Reading the binding surface of a DRTGG domain-containing protein, one variant at a time

The surface covered here is a mostly greasy patch on a DRTGG domain-containing protein from an Acidobacteriota bacterium. It is built from helix residues and the loops beside them, with one basic side chain and one acidic side chain set among the apolar ones. The binder is a small protein that lays two helices across this patch. All structures and binding outcomes below are computed from predicted interfaces; none has been measured.

Target sequence: MANPASSKSLTLADVRDLLEAEVLNGNDLSIKVETIGAADLLSDVLATSKPGTLLLTGLVSAQVIRTAIITDLCGVVFVRGKRPTEDIISLARESNIPVLATKLRMFEAAGRLYKAISEIQ
Starting binder sequence: SLEELIREIAYLVYRMEQIEAEIRRNPENERELAREYLRLDEEAERLEREVFEIKMRERRRRNQ

Co-folded model of the target and the binder:
């Protein structure tokens, strides 16, 4: 279990386990998640996301990765069993953006992460 | 500033999302709307490159 004295937060490894997710890109799952965002409109992500946000989305588009780059997201989780195409994964790899996929729907995925964050803090 | 650039990109992307919705509602206007979409996309791409260059310059400074 994480050490309480070390500024506890979820890592991408925790997210993988909580969401029963497949890791599609990313070699460092110790990256810490500062906050969770859930959105299917990229204009909302661009307008409101803070660096270190993990994005949950059902939108499959290369623009998701470009948005992650410019807003400094810590990663992207595709929900509802959505899978990015190989060119999207290649862009994420080139840009060091972690990508996960889960079969969970948005509300369940966000709920599990929200509960886990609340229990840490 | 970087914040101003990102706000401009957000606005351009918002307009593109509105155009996509309008094309779905009124496909007879697709040609005209697609032309505007492309114009917005070109400008968004330009600003995204500017943001990327700022981030790369900042990264180089921190590594020195």
């Amino acid at each position: 279990m994480a050490n309480p004295a070390s500024s506890k937060s979820l890592t991408l490894a925790d997210v993988r386990d909580l969401l029963e997710a497949e890791v599609l890109n990313g070699n460092d799952l110790s990256i810490k998640v500062e906050t969770i965002g859930a959105a299917d409109l990229l204009s909302d992500v661009l307008a409101t996301s803070k660096p270190g946000t993990l994005l949950l989305t059902g939108l499959v588009s290369a623009q998701v990765i470009r948005t992650a780059i410019i807003t400094d997201l810590c990663g992207v989780v595709f929900v509802r069993g959505k899978r990015p195409t190989e060119d999207i994964i290649s862009l994420a790899r080139e840009s060091n953006i972690p990508v996960l996929a889960t079969k969970l729907r948005m509300f369940e995925a966000a709920g599990r992460l929200y509960k886990a964050i609340s229990e840490i803090q | 500033s970087l914040e101003e650039l990102i706000r401009e990109i957000a606005y351009l992307v918002y307009r593109m999302e509105q155009i996509e919705a309008e094309i779905r509602r009124n496909p007879e206007n697709e040609r005209e709307l697609a032309r505007e979409y492309l114009r917005l996309d070109e400008e968004a791409e330009r600003l995204e490159r500017e943001v990327f260059e700022i981030k790369m310059r900042e990264r180089r400074r921190r590594n020195q």

On the target, L42, S43, L46 and A47 lie in one helical stretch, with L41 in the loop just before it. R66, I69, I70 and T71 form a second stretch, and D72 sits in the loop that follows. In the starting model, binder helix 1 covers the first stretch: I9, A10 and V13 pack around L46, and E17 hydrogen-bonds to S43 and to the backbone of L42 and S43. Binder helix 2 faces the second: E48 pairs with R66, V51 rests on I70, and K55 reaches D72. This design is the first incumbent.

The first variant is K55L, on helix 2. K55 packs on target I70 and forms a salt bridge with D72. Scoring of K55L against the target places it below the incumbent, which stays unchanged. The model gives no reliable placement for L55, so its new contacts are unknown. A likely reason is that leucine has no charge to offer D72.

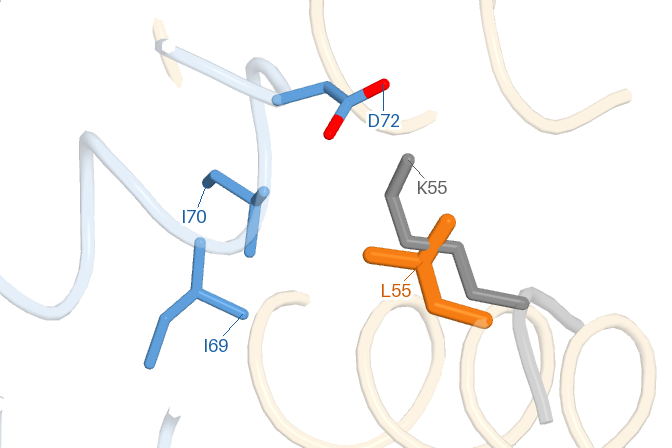
Binder K55L beside target I69, I70 and D72, with the old side chain in gray, the new one in orange and the target residues in blue. Dashes in these pictures mark polar contacts in a single prediction; the description keeps to bonds found in a majority of the models.

The next variant, E17Y, changes helix 1 where it meets the start of the target's first helical stretch. E17 packs on L41 and hydrogen-bonds to S43 and to the backbone of L42 and S43. If the binder takes on E17Y, its engagement with the target will likely be impaired, and the mutation is dropped. Y17 has no dependable pose. Tyrosine is bulkier and lacks the carboxylate, so it probably cannot replace that compact set of polar contacts.

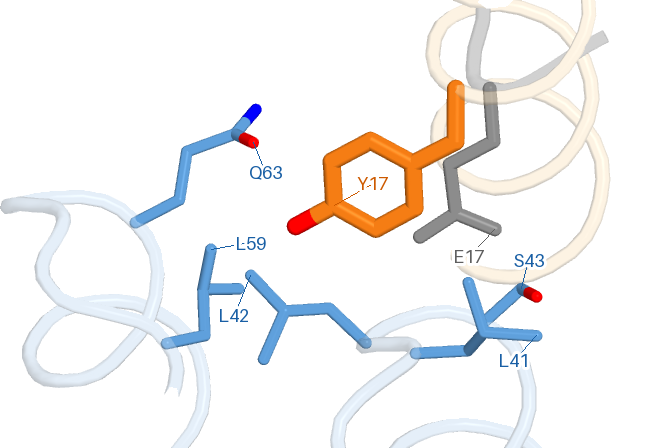
Binder E17Y laid onto the earlier design's pose, near target L41, L42 and S43.

L2R changes the beginning of helix 1, where L2 makes no steady contact with the target. The L2R mutant should bind the target more avidly than the incumbent, by prediction, and R2 is carried forward. R2 forms a salt bridge with target D72, a natural match of opposite charges. Other contacts shift too: I6 now packs on L46, D41 pairs with R66, and K55 gives up its packing on I70 for a hydrogen bond to the backbone of I69 while keeping its salt bridge to D72. The added charge pairing is the simplest explanation for the gain.

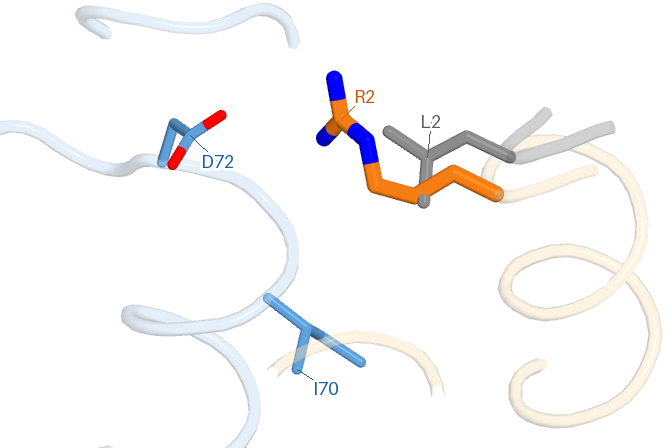
Binder L2R beside target I70 and D72.

Three helix 2 mutations come together in D41E+E45L+V51A. In the incumbent, D41 forms a salt bridge with target R66, E45 both packs on R66 and pairs with it, and V51 packs on I70. The predicted effect on binding, judged against the incumbent, is neutral, and none of the three is kept. E41 and L45 have no steady target contact, while A51 still packs on I70. I9 and E48 lose their packing on I70, but R2 gains a hydrogen bond to the backbone of I70 and I6 reaches T71. The gains may offset the losses, though the trio does not show what each mutation contributes.

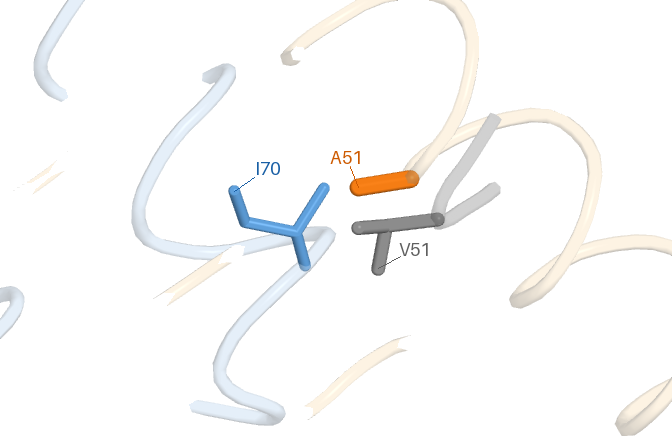
Binder V51A beside target I70, from the variant that also carries D41E and E45L.

I9P+V13M+Y14G alters the middle of helix 1. I9 packs on target L46 and I70, V13 packs on L42, S43 and L46, and Y14 only grazes S43. Scoring of I9P+V13M+Y14G against the target places it far below the incumbent, which remains in place. None of the three new residues has a trustworthy pose. Proline fits poorly inside a helix and glycine loosens one, so a disturbed helix 1 is a reasonable suspicion, but the separate effects cannot be told apart.

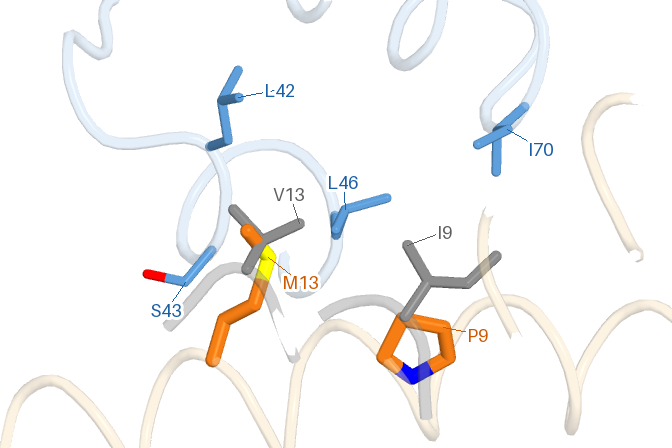
Binder I9P and V13M beside target L42, S43, L46 and I70.

K55F returns to the position near D72. K55 now hydrogen-bonds to the backbone of I69 and forms a salt bridge with D72. If the binder takes on K55F, its engagement with the target will likely be severely impaired, so K55 stays. The placement of F55 is unresolved. The ring cannot supply the lost positive charge, and its bulk may add to the problem.

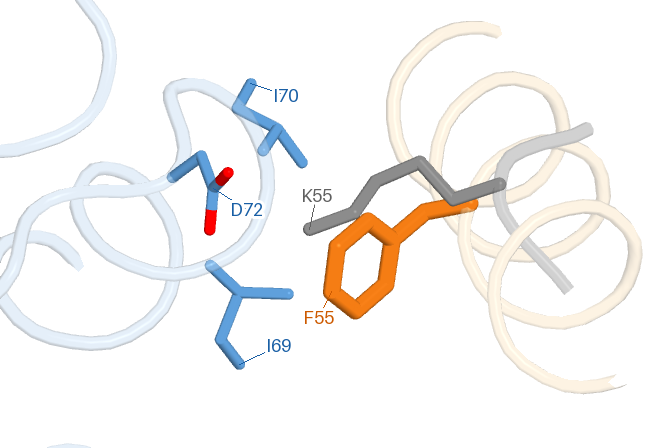
Binder K55F beside target I69, I70 and D72.

I6V trims one carbon from a helix 1 side chain that packs on target L46. The I6V mutant should bind the target less avidly than the incumbent, by prediction, and I6 is retained. V6 only skims L46, which suggests that the shorter side chain fills this spot less well in the present design.

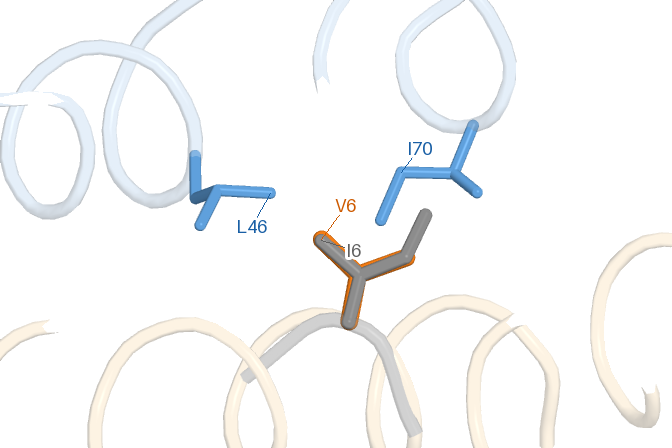
Binder I6V beside target L46 and I70.

N29F+E45L+F52Y combines a loop mutation with two on helix 2. N29 has no steady target contact, E45 packs on and pairs with R66, and F52 packs on I69. The predicted effect on binding, judged against the incumbent, is an improvement, and all three mutations are carried forward. F29 still has no steady contact, L45 keeps its packing on R66 without the salt bridge, and Y52 still packs on I69. The contacts do not explain the gain, and it cannot be assigned to any one of the three.

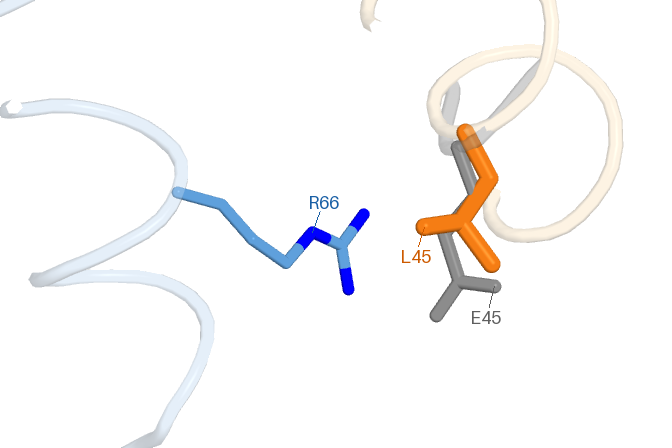
Binder E45L beside target R66, from the variant that also carries N29F and F52Y.

V13Q+Y14H+E17S makes helix 1 more polar at one position and changes two neighbors. V13 packs on target L42, S43 and L46, Y14 grazes S43, and E17 holds its packing on L41 and its hydrogen bonds around L42 and S43. Scoring of V13Q+Y14H+E17S against the target places it far below the incumbent, which is unchanged. No new side chain is placed with confidence. Polar glutamine suits this greasy pocket poorly, and serine is shorter and uncharged where glutamate was; either change could contribute.

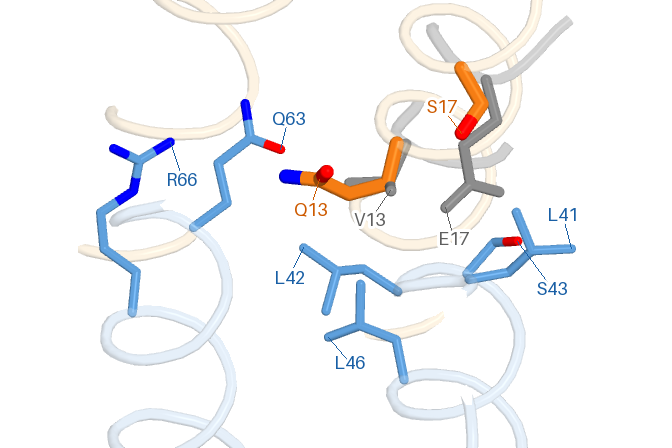
Binder V13Q and E17S among target L41, L42, S43 and L46.

I6V is tried again, now with F29, L45 and Y52 in the incumbent. I6 still packs on L46. If the binder takes on I6V, its engagement with the target will likely be preserved, but the mutation is not adopted at this point. V6 now keeps its packing on L46. The same mutation therefore depends on its surroundings, and valine appears large enough when that contact holds.

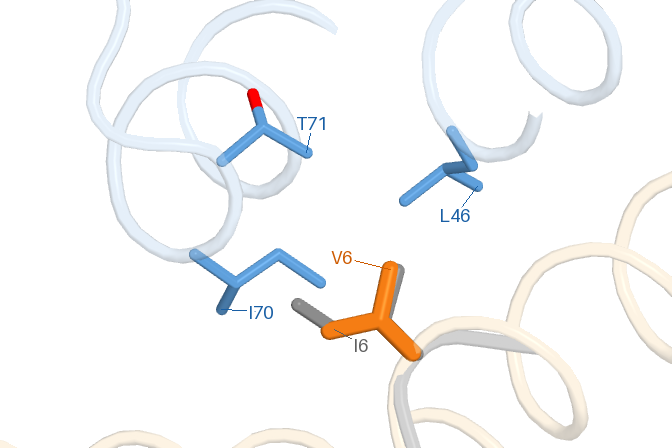
Binder I6V in the updated design, beside target L46, I70 and T71.

E17D+D41K+E48K changes three acidic residues. E17 makes its usual contacts with L41, L42 and S43, D41 pairs with target R66, and E48 packs on R66 and I70 and also pairs with R66. The E17D+D41K+E48K mutant should bind the target far less avidly than the incumbent, by prediction, and all three acids remain. The new residues lack confident poses. Two lysines near R66 would put like charges together, a likely source of trouble, while the share due to the shorter D17 stays unknown.

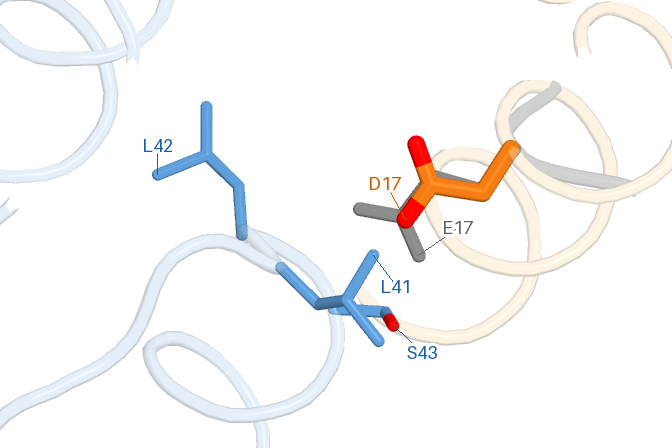
Binder E17D laid onto the earlier design's pose, near target L41, L42 and S43.

E17Y+D41Q+K55R again touches both ends of the interface. E17 has the contacts just described, D41 pairs with R66, and K55 hydrogen-bonds to the backbone of I69 and pairs with D72. The predicted effect on binding, judged against the incumbent, is a large reduction, so nothing is carried forward. None of the replacements is placed reliably. E17Y was already unfavorable alone, and glutamine removes the charge facing R66; the part played by K55R, which keeps its charge, is unclear.

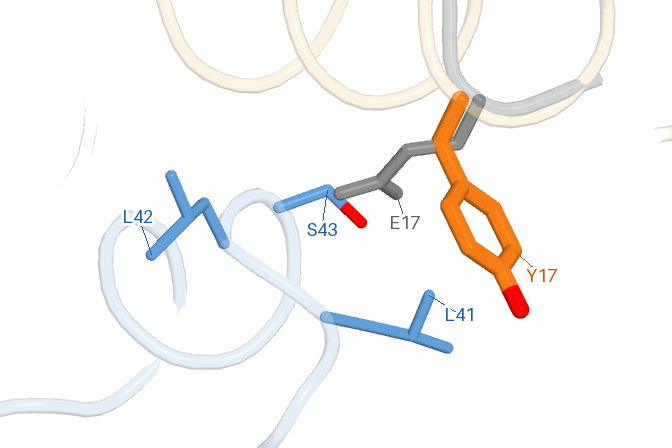
Binder E17Y laid onto the earlier design's pose, near target L41, L42 and S43.

R7M swaps a charged helix 1 residue with no steady target contact for an apolar one. Scoring of R7M against the target places it above the incumbent, and M7 is carried forward. M7 packs on target A47, and A10 gains packing there as well. An apolar side chain beside alanine is a sensible match, and because this mutation stands alone, the predicted gain belongs to it.

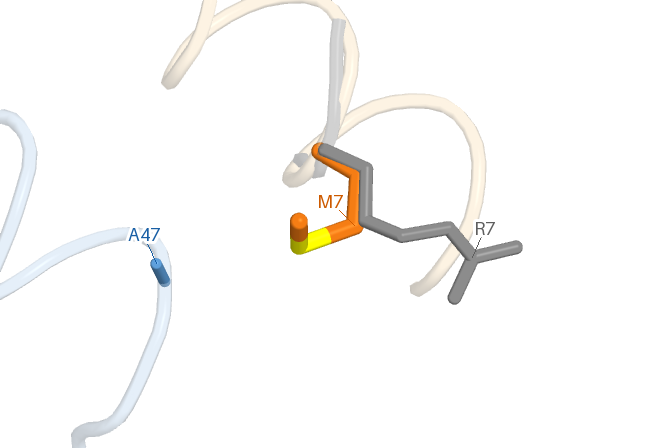
Binder R7M beside target A47.

I6V+E36R+K55M pairs the familiar helix 1 trim with two helix 2 mutations. I6 packs on L46, E36 has no steady contact, and K55 hydrogen-bonds to the backbone of I69 and pairs with D72. If the binder takes on I6V+E36R+K55M, its engagement with the target will likely be enhanced, and all three are carried forward. V6 keeps L46, R36 stays free of steady contact, and M55 packs on I69, I70 and D72. Y52 packs on I69 again, and R59 takes over the salt bridge to D72 as R2 lets it go. Perhaps methionine serves the greasy surface while R59 supplies the charge, but the credit remains shared.

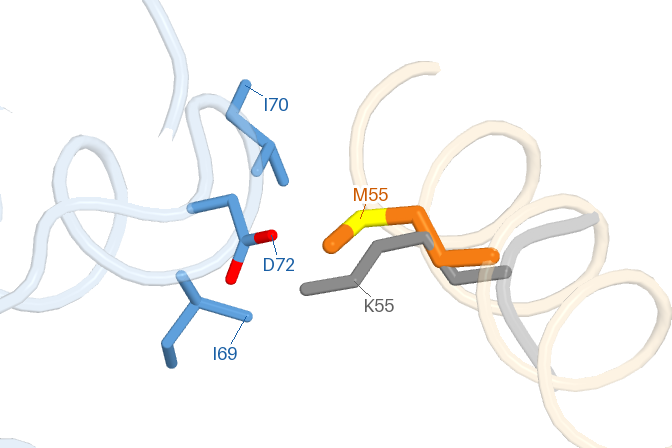
Binder K55M beside target I69, I70 and D72, from the variant that also carries I6V and E36R.

R59Y tests the arginine that now forms a salt bridge with D72. The R59Y mutant should bind the target far less avidly than the incumbent, by prediction, so R59 is retained. Y59 makes no steady target contact, and a new hydrogen bond from R2 to the backbone of I70 does not make up for it. The loss of positive charge opposite D72 is the likely cause.

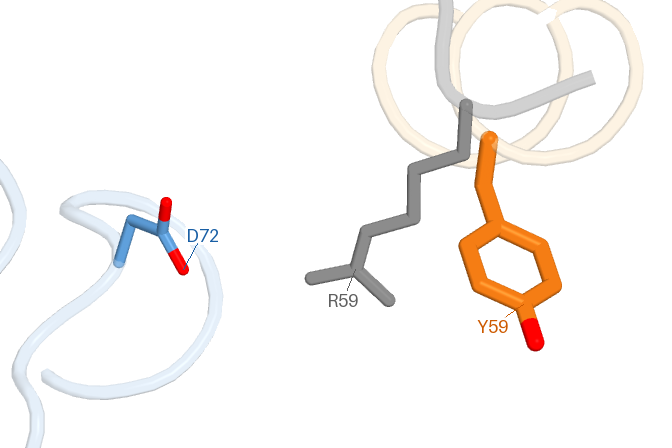
Binder R59Y beside target D72.

Y52F+M55S+R59K changes three neighboring helix 2 contacts. Y52 packs on I69, M55 packs on I69, I70 and D72, and R59 pairs with D72. The predicted effect on binding, judged against the incumbent, is a reduction, and the three mutations are set aside. F52 only brushes I69, while S55 and K59 have no steady contact; R2 again gains a hydrogen bond to the backbone of I70. Small, polar serine probably gives up useful apolar packing, though the three effects are not separated.

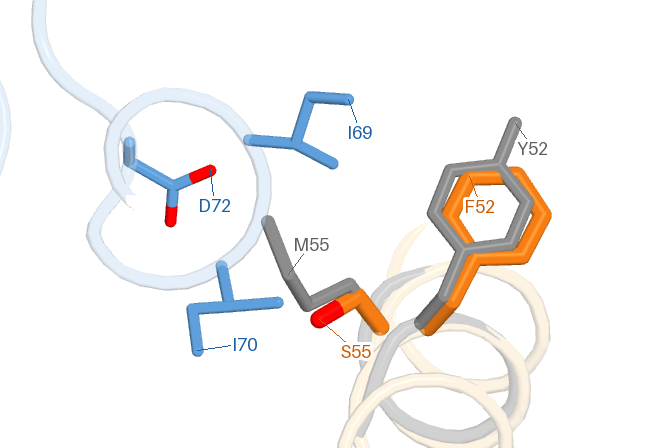
Binder Y52F and M55S beside target I69, I70 and D72, from the variant that also carries R59K.

The overall best is therefore the design that took on I6V+E36R+K55M, built on L2R, N29F+E45L+F52Y and R7M. It is predicted to bind far better than the starting design, with a confidently modelled interface.

Final binder sequence: SREELVMEIAYLVYRMEQIEAEIRRNPEFERELARRYLRLDEEALRLEREVYEIMMRERRRRNQ

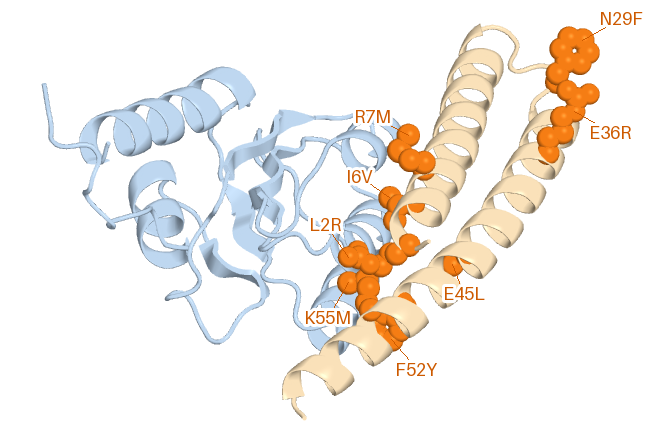
The whole final complex, with the target in pale blue, the binder in pale orange and the side chains that differ from the start as orange spheres.

For this target, the predictions favor a helix 1 with modest apolar side chains over L46 and A47: V6, M7, I9, A10 and V13 fill that role. Position 6 accepts valine or isoleucine, depending on the surrounding design. Position 17 favors glutamate for its contacts with L41, L42 and S43; tyrosine scores worse alone, and aspartate and serine appear only in poor combinations. Near R66, acids at 41 and 48 look worth keeping, while L45 is acceptable in the best design. Along I69 and I70, V51, Y52 and M55 supply apolar or aromatic packing. D72 calls for a positive partner, and R59 fills that need in the final model. Position 55 depends on context: leucine and phenylalanine fail in place of lysine, yet methionine sits in the best design, where R59 reaches D72. The variants to be wary of put proline or glycine in the middle of helix 1, polar groups against L46, lysines beside R66, or no positive charge opposite D72, though several of these warnings rest on mutations tested together.